Client: The target is a helix-turn-helix domain-containing protein from Streptomycetaceae: MSRAQLTGLAAPKHRKLATAQELADYCGVPLATVYQWSHRGGGPRMIKVGRHLRARWEDIERWLDEQAIDAA

The starting antibody Fv, with heavy (HC) and light (LC) chains each numbered sequentially, is: VH: EVQLVQSGAEVKKPGESLKISCKGSGYNFKVDIIGWVRQMPGKGLEWMGIIIPFLDLIRYSPSFQGQVTISADKSITTAYLQWSSLKASDTAMYYCARIHILIGGGSLDLWGQGTLVTVSS VL: DIVMTQTPLSSPVTLGQPASISCRSSQSLLKKKGKNGLSWLQQRPGQPPRLLIYEASNRLSGVPDRFSGSGAGTDFTLKISRVEAEDVGVYYCMQGKDTPKTFGGGTKVEIK

The predicted pose of the binder on its target:
């Protein structure tokens, strides 16, 4: 498990896919914000697995790097 | 929950070096980036620069480029501000502050307590 | 650099009365997502700055509702509906749209 997951997560990292709650915890945002991203755009690339919203950790990391550069 | 704690006040002479610290607790390296702000005695706030530790990216305000060094140690969640040779005009209060890259529109929503640096002969 | 101009420089106010602080930027602070990169900070005597308002009008959690922000583009206002003794201090606007980030010169609010 990567150290990056522990700042927002207590449990072992999901290897490829994050849940909406894991994404929210990792990013330090309310869960409602993650659902707003899914609904309106503006977050990392997200996919549906069955009825559940998921995101690849690689896509989350790439998107966060872009947001950090923009915020600087 | 999230907190920035700065190193203690410093009294120095011109020509001496100094490195002050800003340790974060409870923040996430991927969403929290650290800026430094100077406040000279009786004056307003001045943006010095910012570090994005996980990208090893540093951006200085033009007024401070070459005057100070900003750095970080990701393993202990600490940012630093450093002078190789202090001048009396460096006497000021120095704050670290965080930007949450996803919330607050680039605002400085968390501030350290400040480190007073006094440089006098 | 985006120049931030605050008025007034000093705002002596009778306790319980309103105060209004203006901030004007040399360039539009409107970002591509429709948000203004403008925030308001409060610095009480002897304390570090504290964020009050972000994105022009959003009050940070824990900030009293007597503080409100408004405006867009280049003209922004912070209002304190009823000034209390604890509101004494210097107020700064800050733009977060462009690098380098820049502050207004500050407005001192004091009880007369």
């Amino acid at each position: 498990m990567s150290r990056a997951q522990l700042t927002g997560l207590a449990a072992p990292k999901h290897r490829k896919l994050a849940t909406a709650q894991e994404l929210a915890d990792y990013c330090g945002v309310p869960l409602a914000t993650v659902y707003q991203w899914s609904h309106r755009g503006g977050g990392p690339r997200m996919i549906k697995v069955g009825r559940h919203l998921r995101a690849r950790w690689e896509d989350i990391e790439r998107w966060l790097d872009e947001q950090a550069i923009d915020a600087a | 929950e999230v907190q920035l704690v700065q190193s203690g006040a410093e009294v120095k002479k011109p020509g001496e070096s100094l490195k002050i610290s800003c340790k974060g607790s409870g923040y996430n390296f991927k969403v929290d980036i650290i800026g430094w702000v100077r406040q000279m005695p009786g004056k307003g706030l001045e943006w010095m620069g910012i570090i994005i530790p996980f990208l090893d990216l540093i951006r200085y305000s033009p007024s401070f480029q070459g005057q100070v060094t900003i750095s970080a140690d990701k393993s202990i969640t600490t940012a630093y501000l450093q002078w190789s040779s202090l001048k009396a005009s460096d006497t000021a209060m120095y704050y670290c502050a965080r930007i949450h890259i996803l919330i607050g529109g680039g605002s400085l929503d968390l501030w350290g307590q400040g480190t007073l640096v006094t440089v006098s002969s | 650099d985006i120049v931030m101009t605050q008025t007034p420089l000093s705002s002596p106010v009778t306790l319980g009365q309103p105060a209004s602080i203006s901030c004007r930027s040399s360039q539009s602070l409107l970002k591509k997502k429709g948000k203004n990169g403008l925030s308001w900070l409060q610095q009480r005597p002897g304390q570090p700055p504290r964020l009050l308002i972000y994105e022009a009008s959003n009050r940070l959690s824990g900030v009293p509702d007597r503080f409100s922000g408004s405006g867009a583009g280049t003209d922004f206002t912070l209002k304190i509906s009823r000034v209390e003794a604890e509101d004494v201090g210097v107020y700064y606007c800050m733009q977060g749209k462009d690098t380098p980030k820049t502050f207004g010169g500050g407005t001192k609010v004091e009880i007369k």

Consultant: Every structure and binding effect here is a prediction, untested by experiment.

Client: Is the HC I33L design worse at binding than the starting antibody?

Consultant: No, it is predicted to be better, and becomes the baseline. In CDR-H1, both isoleucine and leucine rest against target A71 and A72, so leucine's shape may simply fit better. The gain comes despite LC T99 losing its hydrogen bond to the target's A72 backbone.

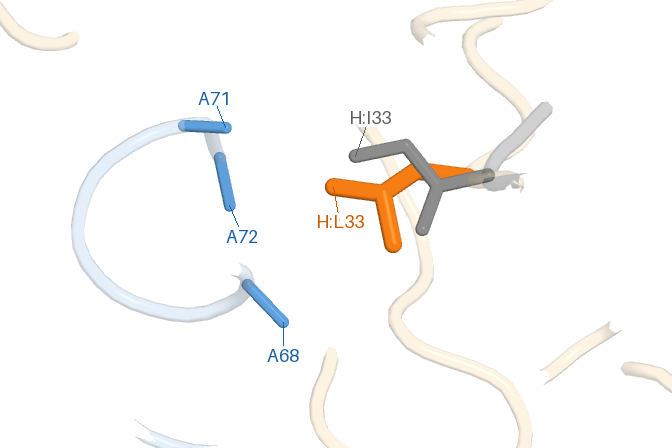
HC I33L, with the old side chain gray, the new one orange, and target A68, A71 and A72 blue. Here and below, any dashes link polar atoms that lie close in one sampled model; only those that persist from model to model count as bonds in the text.

Client: How would binding shift with HC L33V?

Consultant: It is predicted to weaken, so leucine stays. Valine, one carbon smaller, apparently cannot reach target A71 and A72, and makes no lasting contact. The LC T99 hydrogen bond returns but does not compensate.

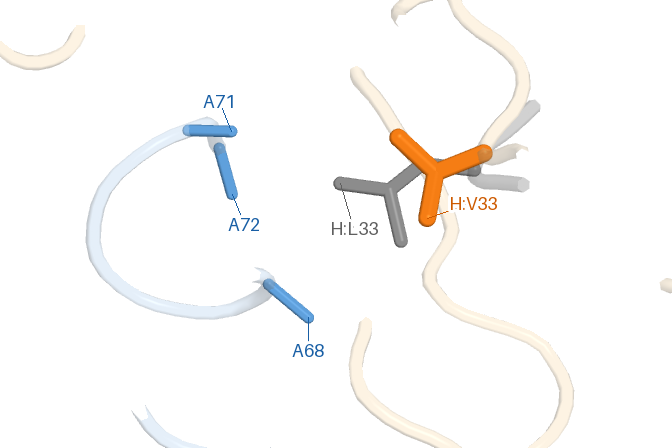
HC L33V beside target A68, A71 and A72.

Client: Characterise the effect of HC I103L.

Consultant: Neutral: predicted binding is about the same, and the baseline stands. Either side chain at this CDR-H3 position lies against target V29, suggesting that this loop contact tolerates different branching.

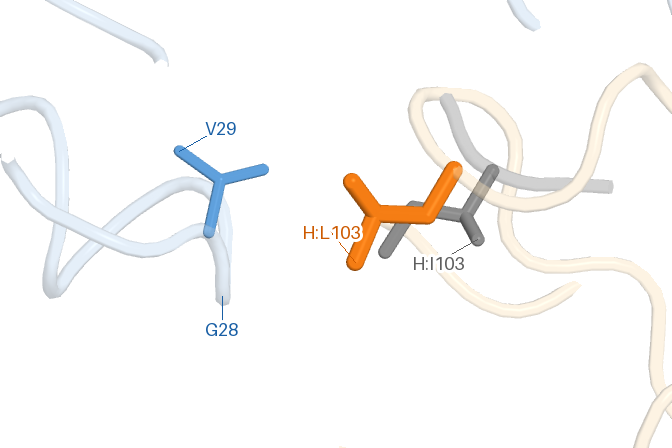
HC I103L with target G28 and V29.

Client: Does LC K33S bind worse than the baseline?

Consultant: No, it is modelled as equivalent, and is not kept. Neither lysine nor serine at this CDR-L1 position touches the target consistently, so the charge seems dispensable.

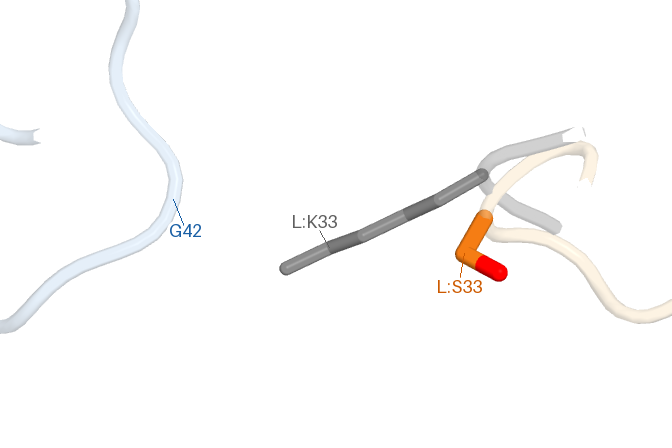
LC K33S with target G42.

Client: What happens to binding with LC K101Y?

Consultant: It is expected to weaken greatly, so lysine stays. This CDR-L3 lysine donates a hydrogen bond to the target's A71 backbone, which a bulky, uncharged ring may be unable to reproduce. The variant cannot be placed reliably on the target, so its contacts are unknown.

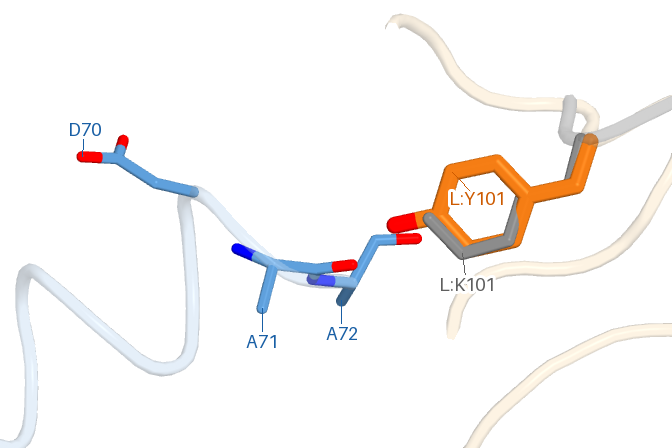
LC K101Y laid onto the earlier design's pose, with target D70, A71 and A72.

Client: How would you describe the effect of LC K33H?

Consultant: Neutral in the predictions, leaving the baseline unchanged. Histidine, like lysine and serine here, finds no stable partner on the target.

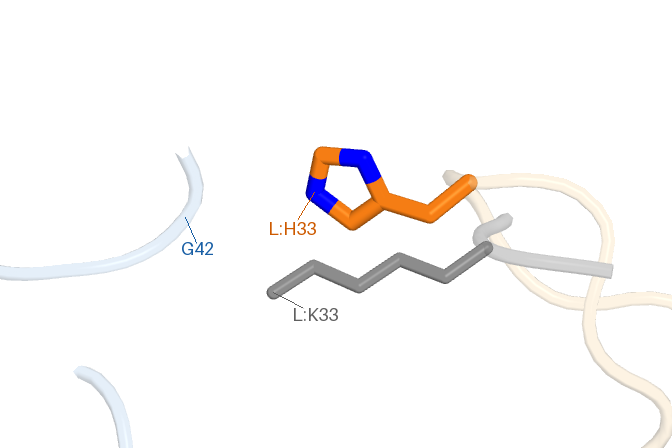
LC K33H with target G42.

Client: Is the HC I52Y design a worse binder?

Consultant: No, it is predicted to be better, and becomes the baseline. In CDR-H2, isoleucine touches target A68, I69 and A72, whereas tyrosine keeps only A68. However, HC L57 now meets target I69 and A72, and HC H100 hydrogen-bonds to the target's C27 backbone, while HC I50 leaves target A72. The benefit may come from this rearrangement.

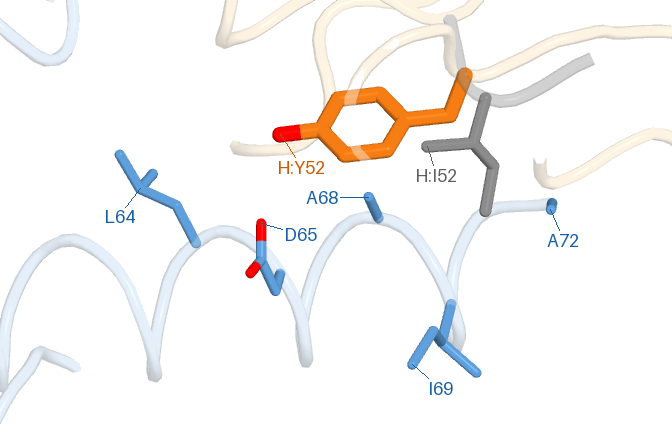
HC I52Y among target L64, D65, A68, I69 and A72.

Client: How would binding respond to LC T99G?

Consultant: It is not expected to shift, and threonine stays. In the current baseline, this CDR-L3 residue hydrogen-bonds to the target's A72 backbone. Glycine gives up that bond, which therefore seems to contribute little.

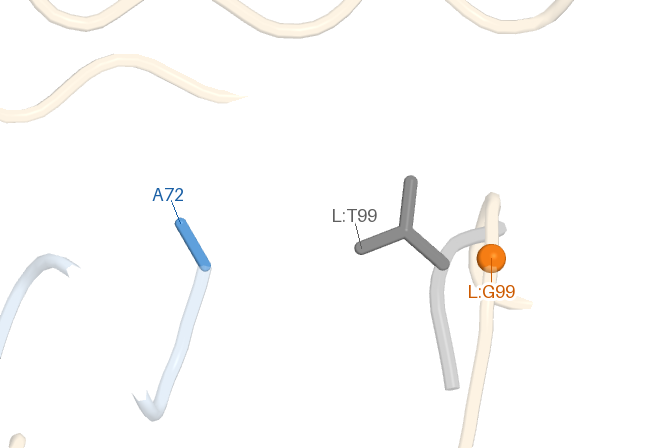
LC T99G beside target A72.

Client: Characterise the HC L57W mutation.

Consultant: Strongly unfavourable: predicted binding suffers badly, so leucine remains. In CDR-H2, leucine spans target I69 and A72, while tryptophan holds only A72. Its large ring probably fits poorly at the helix end, and new contacts between HC Y52 and target D65, including a hydrogen bond, do not rescue it.

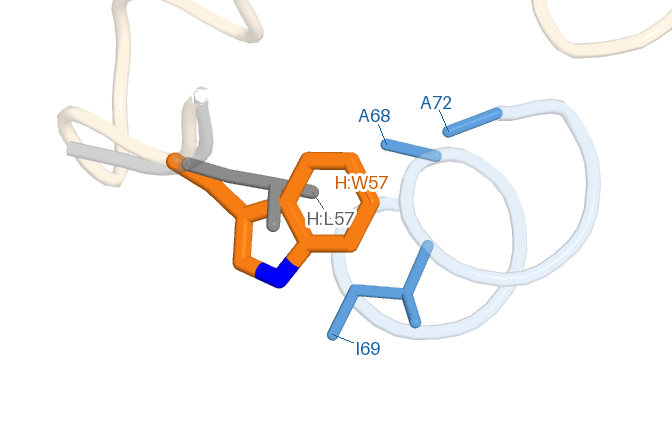
HC L57W with target A68, I69 and A72.

Client: Is HC D32Y worse at binding than the baseline?

Consultant: No, it is computed to be better, and is carried forward. Neither residue at this CDR-H1 position steadily touches the target, so contacts do not explain the gain. Removing a negative charge might help against a site containing target E61 and D65, but that is conjecture.

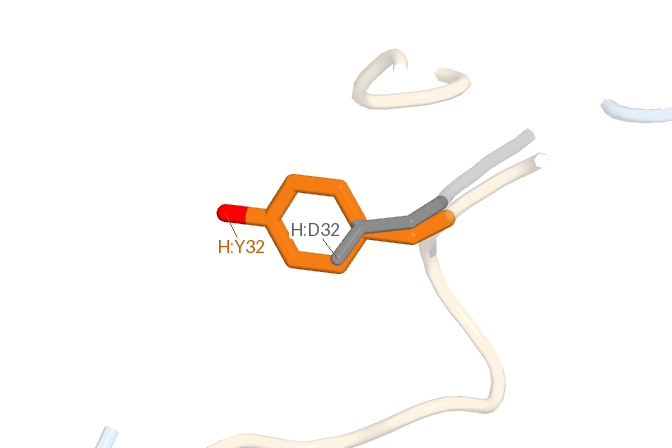
HC D32Y, with no target residue close enough to draw.

Client: How would binding shift if the antibody took on HC I101P?

Consultant: It is predicted to weaken, so isoleucine stays. This CDR-H3 residue covers target L64, Q67, A68 and A71 along the helix, and proline retains only Q67 and A68. HC K30 also loses target Y26 and L64 and its salt bridge to D65. Proline's short, rigid ring may alter the fit, outweighing new links from HC L33 to target A68 and HC Y52 to target D65.

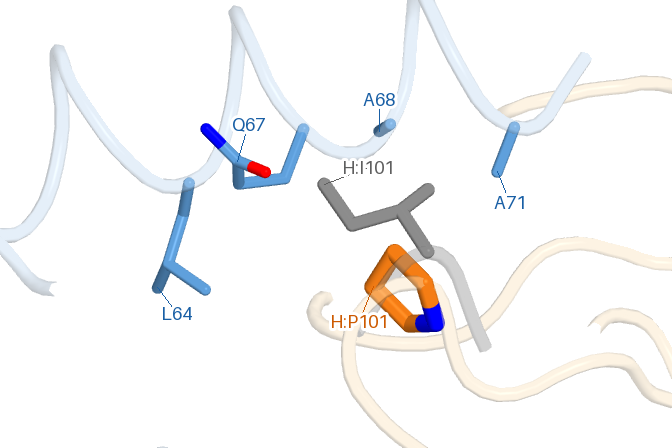
HC I101P against target L64, Q67, A68 and A71.

Client: What is the effect of HC F54R?

Consultant: Neutral: modelled binding hardly changes, and the mutation is dropped. The baseline's CDR-H2 phenylalanine has no persistent contact. Arginine forms salt bridges with target E61 and D65, and HC Y52 gains a hydrogen bond to the latter. Meanwhile HC K30 loses its bridge to target E61 and its contacts with Y26 and L64, so gains and losses plausibly cancel.

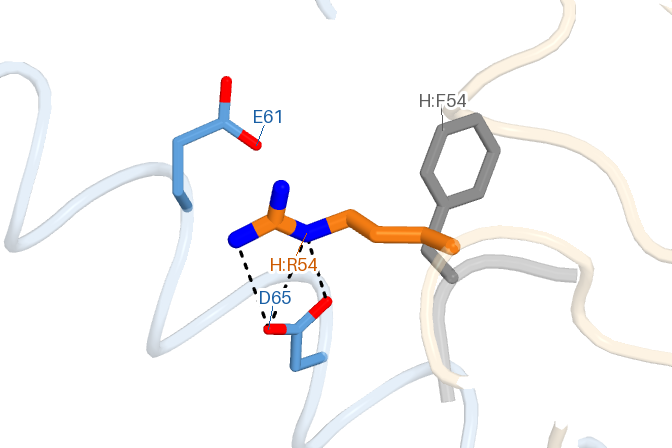
HC F54R with target E61 and D65.

Client: Does LC K31Y make binding worse?

Consultant: No, it is predicted to be equivalent, and lysine stays. Neither side chain at this CDR-L1 position settles against the target, so the ring apparently adds nothing.

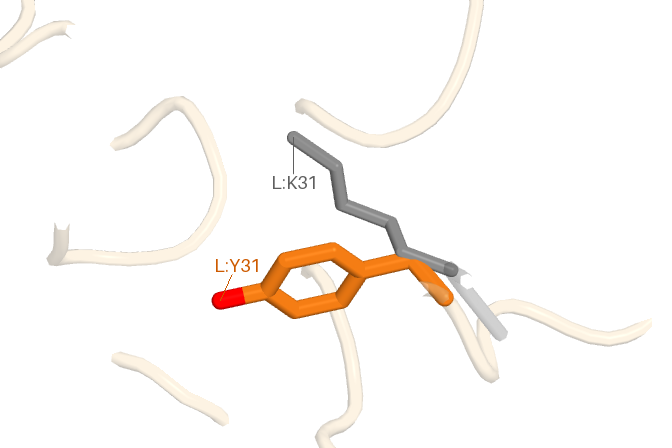
LC K31Y, with no target residue near enough to show.

Client: How would binding change with the reversal HC Y52I?

Consultant: It is expected to stay about level, so tyrosine remains. Isoleucine regains target I69 and A72 as HC L57 releases them. HC L33 and F54 pick up target A68, and HC K30 loses target L64. Tyrosine's earlier advantage does not show now that HC Y32 is present. It may depend on context, though the contacts do not settle why.

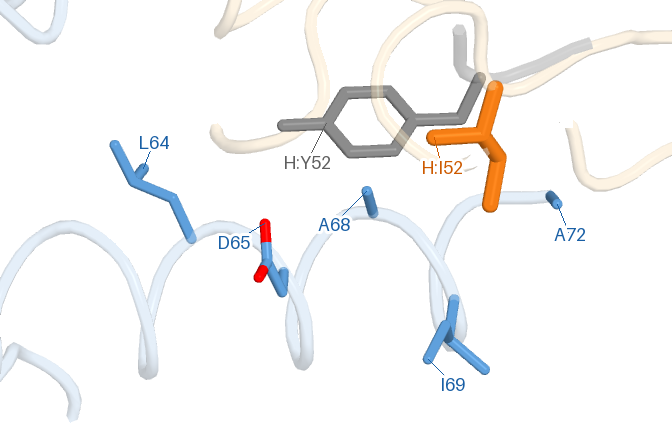
HC Y52I among target L64, D65, A68, I69 and A72.

Client: Characterise the effect of HC L33Q.

Consultant: Very unfavourable: predicted binding falls sharply, and leucine is retained. Where leucine sits against target A71 and A72, glutamine only grazes them and A68. HC I103 also loses target V29. A polar amide probably makes a poor partner for alanine methyl groups.

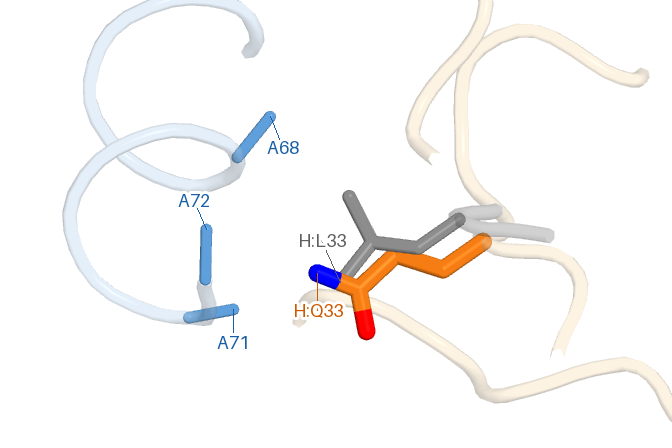
HC L33Q beside target A68, A71 and A72.

Client: Is the HC G105S design worse at binding?

Consultant: No, it is modelled as equivalent, so the baseline holds. Neither glycine nor serine at this CDR-H3 position engages the target steadily, and there seems to be room for a small side chain.

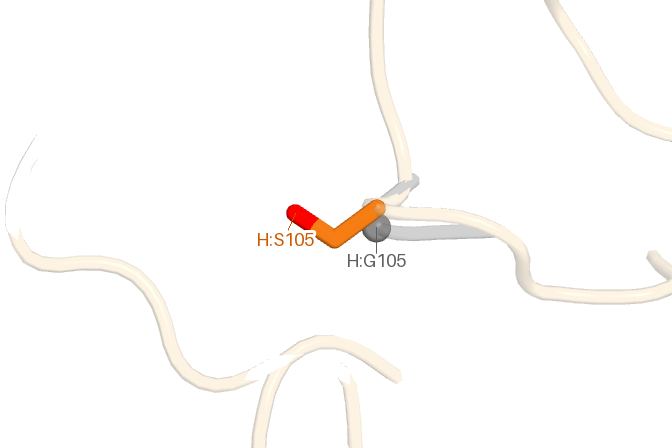
HC G105S, with no target residue within drawing range.

Client: Which design is best overall?

Consultant: The one carrying HC D32Y, I33L and I52Y, predicted to bind far better than the start, with a confidently modelled interface: VH: EVQLVQSGAEVKKPGESLKISCKGSGYNFKVYLIGWVRQMPGKGLEWMGIIYPFLDLIRYSPSFQGQVTISADKSITTAYLQWSSLKASDTAMYYCARIHILIGGGSLDLWGQGTLVTVSS VL: DIVMTQTPLSSPVTLGQPASISCRSSQSLLKKKGKNGLSWLQQRPGQPPRLLIYEASNRLSGVPDRFSGSGAGTDFTLKISRVEAEDVGVYYCMQGKDTPKTFGGGTKVEIK

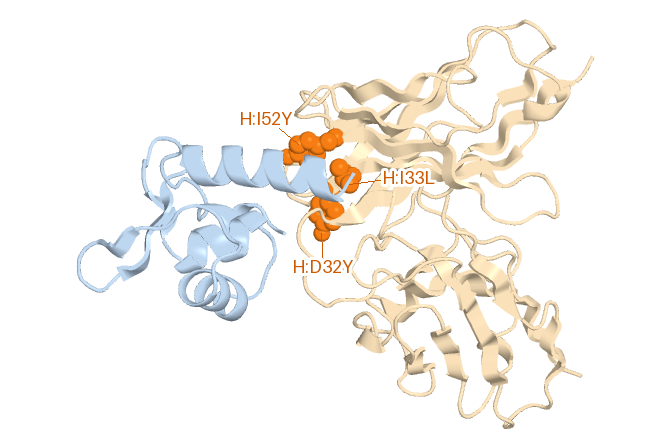
The final complex, with the target pale blue, the binder pale orange, and side chains that differ from the start as orange spheres.

Client: What does this target want from a binder?

Consultant: The predictions favour well-sized hydrophobic side chains along the target's last helix and its end, from L64 to A72. That means leucine at HC 33 and 57 and isoleucine at HC 101. HC 52 accepts tyrosine or isoleucine in the final setting, and HC 103 takes isoleucine or leucine against target V29. HC L102 nestles among target C27, W37, W63, L64 and Q67, though no mutation tests it.

Among polar contacts, the predictions favour keeping LC K101 on the target's A71 backbone. HC K30, also untested, pairs with target E61 and D65, and a second positive charge aimed there brings no net gain. Tyrosine is preferred to aspartate at HC 32 despite lacking steady contact, while the CDR-L1 mutations make little difference. The changes to avoid, on these predictions, are a smaller or polar residue at HC 33, a bulky ring at HC 57 or LC 101, and proline at HC 101.